# Design review of a minibinder against PduU

The starting design was an 82-residue minibinder that laid a β-sheet and a helix against bacterial PduU, a shell protein of the propanediol utilization microcompartment.

Target sequence: MTTQHTTERMIQEYVPGKQVTLAHVIANPGKDLFKKLGLPDTISAIGILTITPSEASIIACDIATKSGAVKIGFLDRFTGAVVLTGDVSAIEYALSQVTRTLGEMMRFTACPITRT

Starting sequence: GEEEIWRSQLGDYLISQVVEDGRLRSYVARVSDPENPRLVFEENYETEPRPYAFTDKNGEVTVEKLTIREAIEKYRELGYIQ

Backbone model:
């Protein structure tokens, strides 16, 4: 029961301000993208998250780095944006762990992981 | 010194950013174990600018290159932190 529409939700953390608004994988990104983001061009994938409220981006980074072999390329606590680096499978797993943990433990509305 | 820029509680997490030794450090702790924060990420506070994305009132995203100090000042101006 991931979403509850009864009176138990009236004050709970299911309030519509808590969500993962983007969870995205870029596999084999072009070298220009690495340059624009200030990231090493030796990585094979980039994960992107945007999260509200924005301070939850730090929690997402904690979850992601505990999940496996990903590194934080960029954390913007003020906008809620996170960029992760690693291989494709590590990025996909880390994004799934972030969305699952925030959804299950903190009642965030999660979005599907997309890719290009 | 140290300077705590902000702190917050979100669910079972205590989260903060602190300036220490010229670095901005991001910490997470559990509410049940507040004396054991984990350092999640650290970065230079006043040196190299990096991109920050902002959404204007029309929904358009702009990118500005700011140091972390400049970004914090902008977020104080916008009311996200004190």
């Amino acid at each position: 029961m991931t979403t509850q529409h009864t009176t138990e939700r009236m004050i709970q953390e299911y309030v519509p301000g808590k969500q993962v608004t983007l969870a995205h994988v870029i596999a084999n990104p072009g070298k220009d993208l690495f340059k624009k983001l200030g990231l090493p061009d030796t990585i094979s994938a980039i994960g992107i998250l945007t999260i509200t409220p924005s301070e939850a981006s730090i929690i997402a980074c904690d979850i992601a780095t505990k999940s496996g072999a990903v590194k934080i390329g960029f954390l913007d606590r003020f906008t809620g944006a996170v960029v992760l680096t690693g291989d494709v499978s590590a990025i996909e797993y880390a994004l799934s762990q972030v969305t699952r943990t925030l959804g299950e433990m903190m009642r965030f509305t999660a979005c599907p992981i997309t890719r290009t | 010194g140290e300077e705590e820029i902000w702190r917050s509680q979100l669910g079972d997490y205590l989260i903060s950013q602190v300036v220490e030794d010229g670095r901005l450090r991001s910490y997470v702790a559990r509410v049940s174990d507040p004396e054991n924060p984990r350092l999640v990420f650290e970065e230079n506070y006043e040196t190299e600018p990096r991109p920050y994305a902002f959404t204007d009132k029309n929904g358009e995203v702009t990118v500005e290159k700011l140091t972390i100090r400049e970004a914090i000042e902008k977020y104080r101006e916008l009311g996200y932190i004190q």

The binder's first four strands covered the target helix running through Glu55, Ile58, Ile59 and Asp62. Strands 4 and 5 reached the target strand bearing Phe74 and Leu75, while the binder's helix met Phe78 in a target loop. All structures and effects described here are a model's predictions, plausible but not verified by measurement.

## Trial 1: V28M

Binder Val28, on strand 3, rested against target Ile58. The predicted outcome of V28M was a loss of binding. The variant could not be placed reliably, perhaps because the longer methionine did not fit between sheet and target helix.

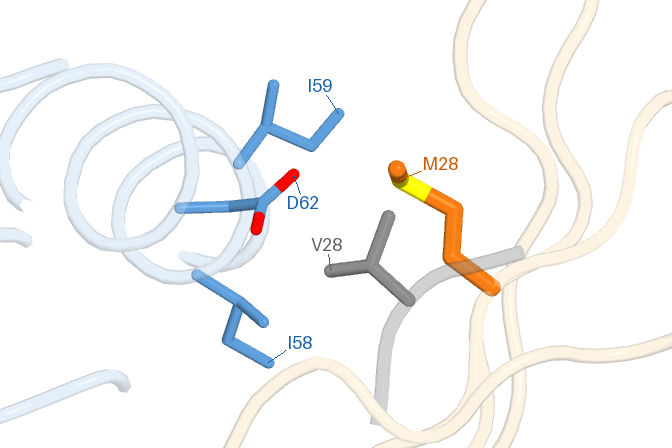
V28M, with the old side chain in gray, the new one in orange, and target Ile58, Ile59 and Asp62 in blue. Throughout, dashed lines are the polar contacts of just the one model drawn; only those that persist from model to model count as bonds in the text.

## Trial 2: R38E

Binder Arg38, on strand 4, formed a salt bridge with target Asp62 and a hydrogen bond to Thr65, but lay near the similarly charged Lys66. R38E likely made the design a much looser binder. No dependable docking emerged, suggesting that repulsion from Asp62 and the lost salt bridge outweighed any attraction to Lys66.

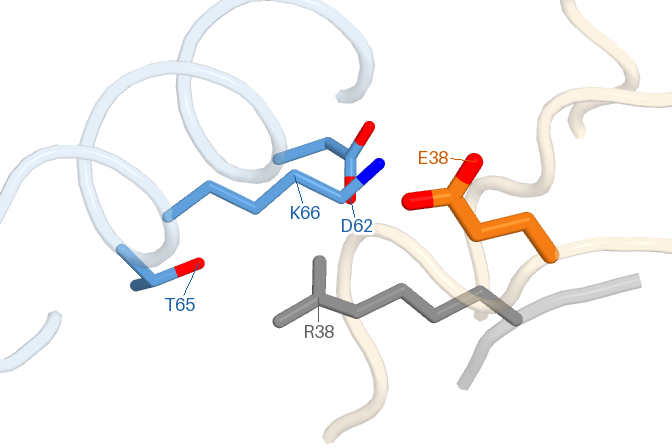
R38E overlaid on the earlier pose, with target Asp62, Thr65 and Lys66.

## Trial 3: W6F

Binder Trp6, on strand 1, touched target Glu55, Ile58 and Arg77. The W6F variant was predicted to be far better able to bind, and it became the running best. Phe6 kept Glu55 and Arg77, while binder Ile15 picked up Ile58 and binder Gln17 gained a hydrogen bond to Arg77. The smaller ring may have let the neighboring strand settle closer.

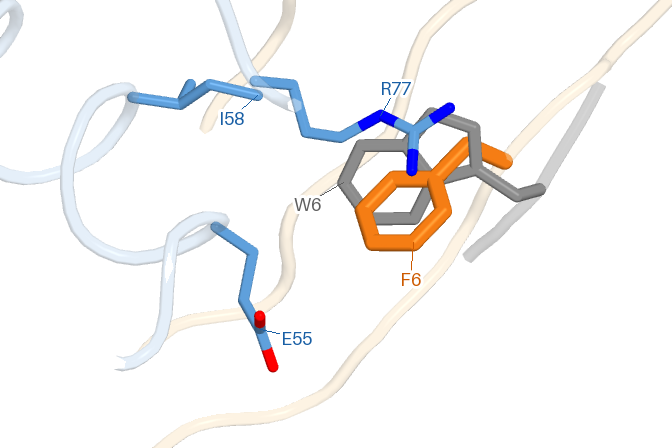
W6F with target Glu55, Ile58 and Arg77.

## Trial 4: F6D/R38M

These edits replaced binder Phe6, which lay against target Glu55 and Arg77, and binder Arg38, the partner of target Asp62. From what the model said, the pair likely diminished binding greatly, leaving no clear bound arrangement. Aspartate may have repelled Glu55, and methionine cannot form a salt bridge, so either could have been responsible.

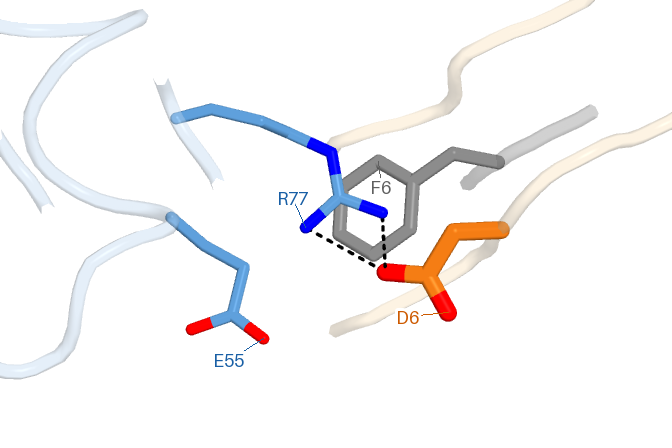
F6D with target Glu55 and Arg77.

## Trial 5: S26F/R50H

Binder Ser26, on strand 3, touched target Ile58; binder Arg50, on strand 5, met target Phe74 and hydrogen-bonded to the Leu75 backbone. The computed outcome of S26F/R50H was a large loss of binding. Phe26 reached Ile58 and Leu75, but binder Gln17 lost Ile58, and His50 kept Phe74 without the hydrogen bond. Crowding and the missing bond were both plausible causes.

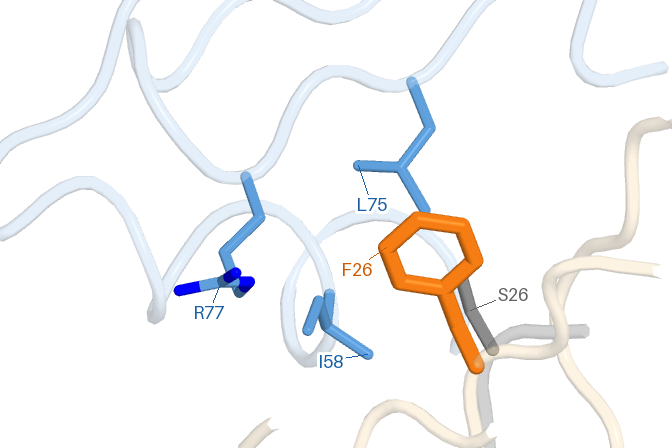
S26F with target Ile58, Leu75 and Arg77.

## Trial 6: G11R/V28N

Gly11, in a binder loop, grazed target Met106, and binder Val28 now contacted target Ile58 and Asp62. G11R/V28N likely made the binder far looser than the running best, and its placement became uncertain. Arginine may have strained a turn suited to glycine, or asparagine may have buried a polar amide against Ile58.

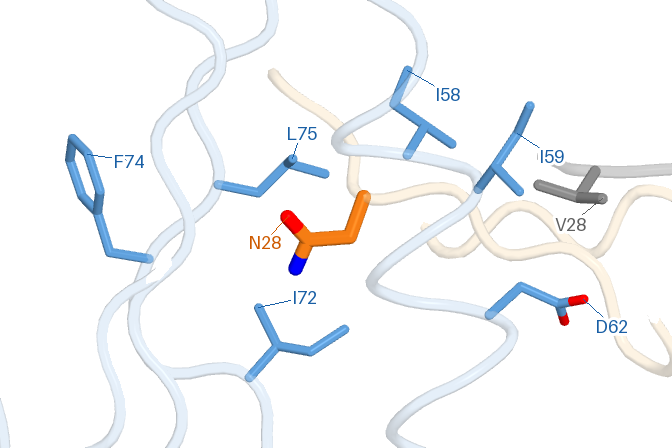
V28N overlaid on the earlier pose, with target residues including Ile58, Ile59 and Asp62.

## Trial 7: F6Q

Binder Phe6, beside target Glu55 and Arg77, was changed alone to glutamine. The F6Q variant was expected to be much less able to bind, and no convincing complex formed. Although glutamine can hydrogen-bond with charged groups, this site seemed to prefer a flat ring against the carbon portions of those side chains.

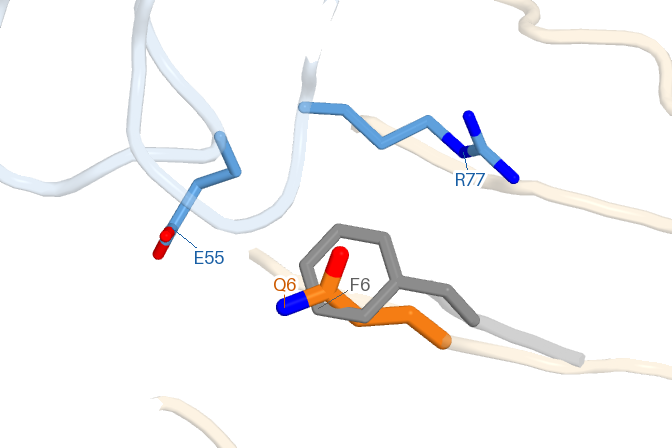
F6Q with target Glu55 and Arg77.

## Trial 8: I15R/D56F

Binder Ile15, on strand 2, nestled among target Glu55, Ile58 and Ile59, whereas binder Asp56, on strand 5, had no consistent target contact. According to the model, I15R/D56F likely weakened binding sharply. The binder found no settled position. A charge forced against two isoleucines was the readier explanation, though D56F could have disturbed the binder's fold.

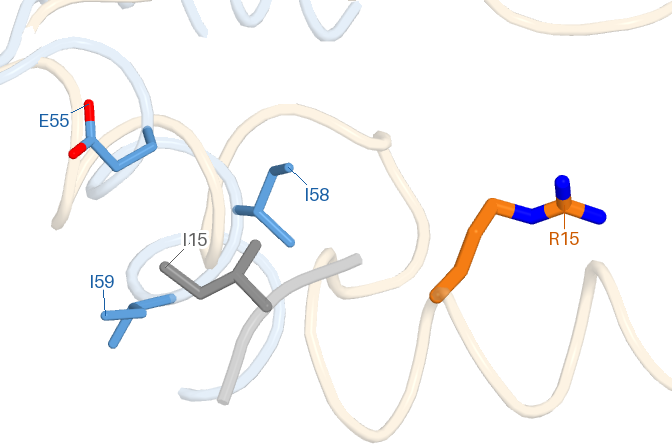
I15R overlaid on the earlier pose, with target Glu55, Ile58 and Ile59.

## Trial 9: Y13N/Q17N

On binder strand 2, Tyr13 covered target Ile59 and Met106, while Gln17 touched target Ile58 and hydrogen-bonded to Arg77. The predicted outcome of Y13N/Q17N was a large loss of binding, with no trustworthy docking. The shorter side chains may have fallen short of their partners, but their effects could not be separated.

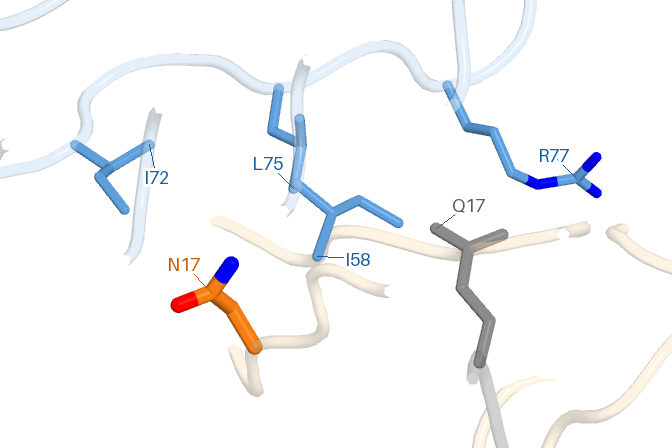
Q17N overlaid on the earlier pose, with target Ile58, Ile72, Leu75 and Arg77.

## Trial 10: F41Y/I72F

Binder Phe41, on strand 4, lay against target Ile72 and Leu75; the binder's own Ile72, in its helix, touched target Phe78. F41Y/I72F likely made the binder much tighter, and both edits joined W6F in the running best.

Tyr41 added target Phe74 to its contacts, and Phe72 added target Arg77. Binder Tyr52 and Ile68 also reached Phe78, and binder Val40 reached target Ile58, although binder Phe6 and Leu10 lost target Arg77 and Met106, respectively. The larger aromatics probably filled out the interface around the target's strand and loop, but neither edit could be credited alone.

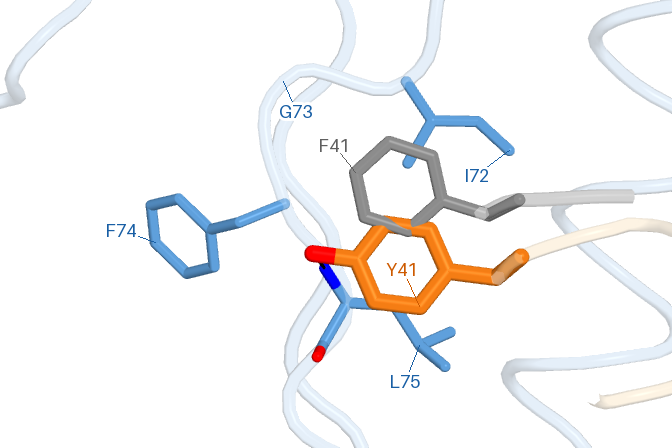
F41Y with target Ile72, Gly73, Phe74 and Leu75.

## Trial 11: Y13S

Binder Tyr13 now spanned target Ile59, Ile63 and Met106. The Y13S variant was predicted to be about as able to bind, and it was not carried forward. Ser13 kept only Ile59, which binder Val28 now also touched, so the ring appeared dispensable. That cast some suspicion on Q17N in trial 9, although the background and the replacement for Tyr13 differed.

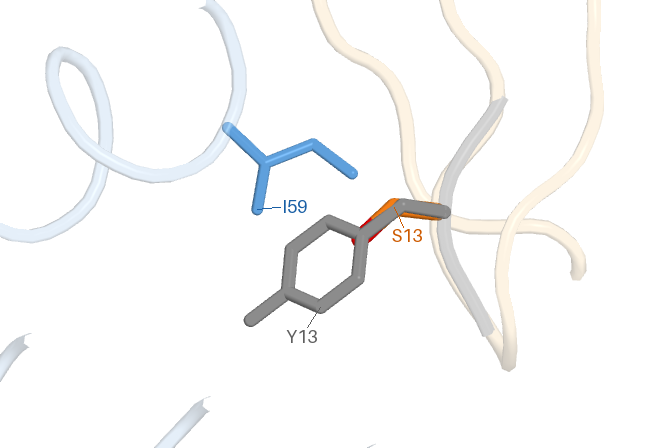
Y13S with target Ile59, the old binder overlaid on the new pose.

## Trial 12: S26F

Binder Ser26, still against target Ile58, was this time edited alone. From what the model said, S26F likely diminished binding severely. The complex was no longer well defined, suggesting too little room for a ring. This edit might therefore have sufficed for the loss in trial 5.

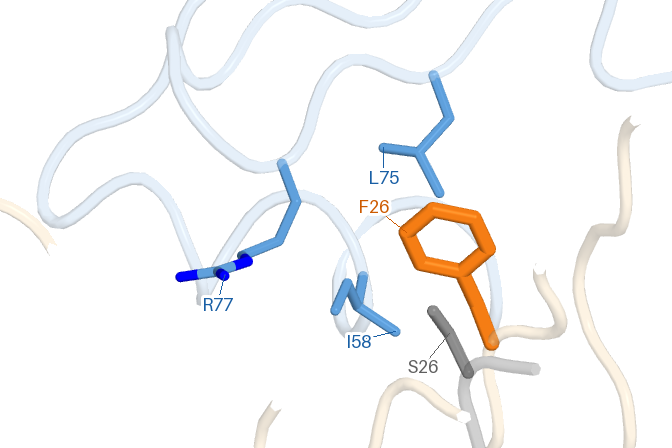
S26F with target Ile58, Leu75 and Arg77.

## Trial 13: I68F/F72I

In the binder's helix, Ile68 and Phe72 both touched target Phe78, and Phe72 also met target Arg77. The computed outcome of swapping them was a large loss of binding. Both still touched Phe78, but position 72 lost Arg77 and the binder shifted. Its Ser26 and Val40 left target Ile58 and its Tyr52 left Phe78; new contacts with target Asp76 and Arg77 apparently did not compensate. The ring's location along the helix seemed to matter.

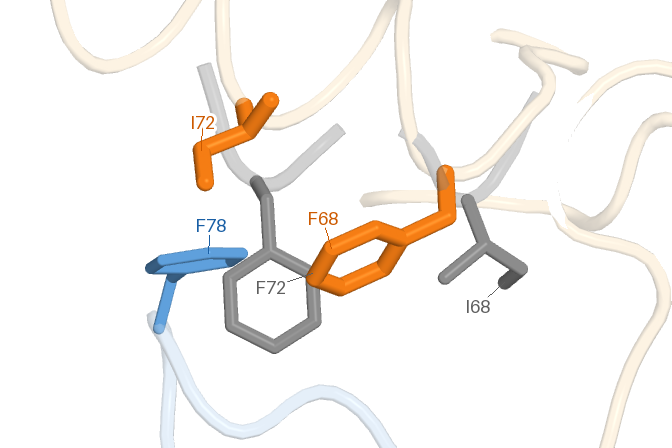
I68F/F72I with target Phe78, the old binder overlaid on the new pose.

## Trial 14: F6V/D12A

Binder Phe6 rested on target Glu55, and Asp12, in a binder loop, only brushed target Met105. F6V/D12A likely made the binder far looser than the running best. The binder moved on the target, with Val6 just skimming target Arg77 and Ala12 making no lasting contact. This fitted a need for a ring at position 6, though D12A may have contributed.

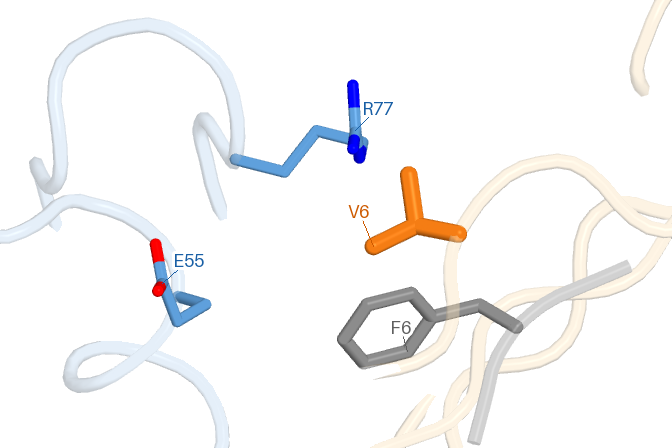
F6V with target Glu55 and Arg77.

## Trial 15: R38E

Binder Arg38 still engaged target Asp62, Thr65 and Lys66. On this background, the R38E variant was again predicted to be much less able to bind, and it could not be docked with confidence. The improved packing elsewhere apparently could not offset an acid facing Asp62.

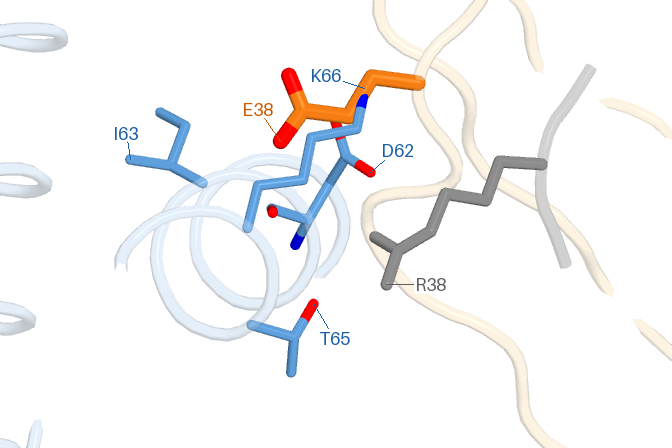
R38E overlaid on the earlier pose, with target Asp62, Ile63, Thr65 and Lys66.

## Trial 16: Y41Q/Y75A

Binder Tyr41 covered target Ile72, Phe74 and Leu75, while Tyr75 in the binder's helix flanked target Phe78. According to the model, Y41Q/Y75A likely diminished binding. Gln41 lost Phe74, though Ala75 still touched Phe78. Binder Phe54 replaced binder Ile68 against Phe78, and binder Phe6 regained target Arg77. Reduced aromatic surface at either edited position could explain the decline.

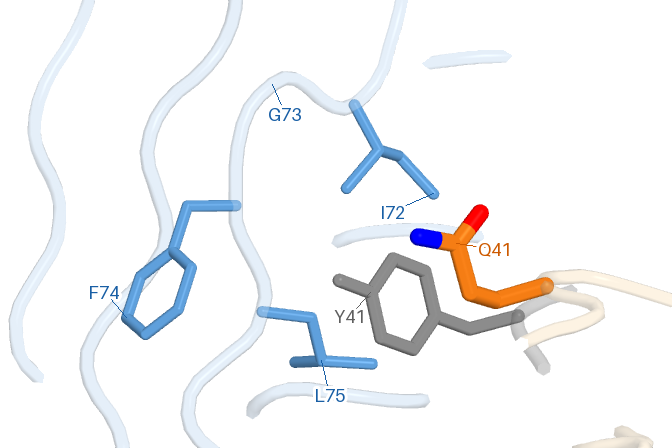
Y41Q with target Ile72, Gly73, Phe74 and Leu75.

## The final design: W6F/F41Y/I72F

The best design overall came from trial 10. It had a confidently modelled interface and was predicted to bind far better than the start.

Final sequence: GEEEIFRSQLGDYLISQVVEDGRLRSYVARVSDPENPRLVYEENYETEPRPYAFTDKNGEVTVEKLTIREAFEKYRELGYIQ

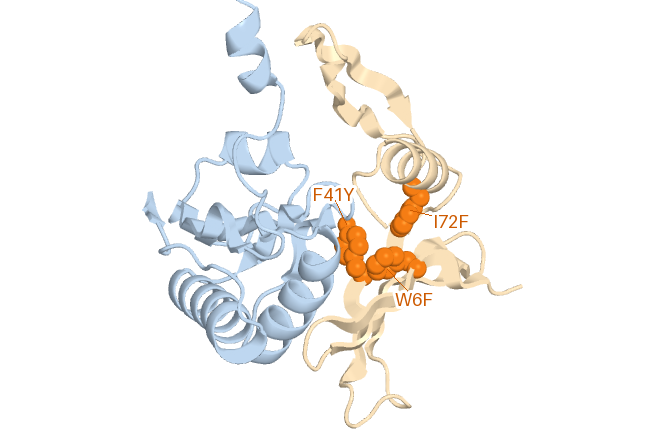
The final complex, with the target in pale blue, the binder in pale orange, and the W6F/F41Y/I72F side chains as orange spheres.

## What PduU wants from a binder

Over target Ile58 and Ile59, the predictions favored a close-fitting sheet of compact side chains: binder Ile15, Ser26, Val28 and Val40. At its edges they favored phenylalanine at binder position 6 against target Glu55, and arginine at 38 paired with target Asp62. Binder Gln17 supplied a hydrogen bond to target Arg77, though its value was never isolated.

Around target Phe74, Arg77 and Phe78, they favored aromatic packing from binder Tyr41 and Phe72 together, with binder Tyr52, Ile68 and Tyr75 helping to surround Phe78. The ring of binder Tyr13 appeared optional.

The predictions argued against extra bulk at binder positions 26 and 28, an acid at 38, and a larger ring or a polar side chain at 6. On the weaker evidence of paired edits, they also discouraged a charge at 15 and moving the helix's ring from 72 to 68.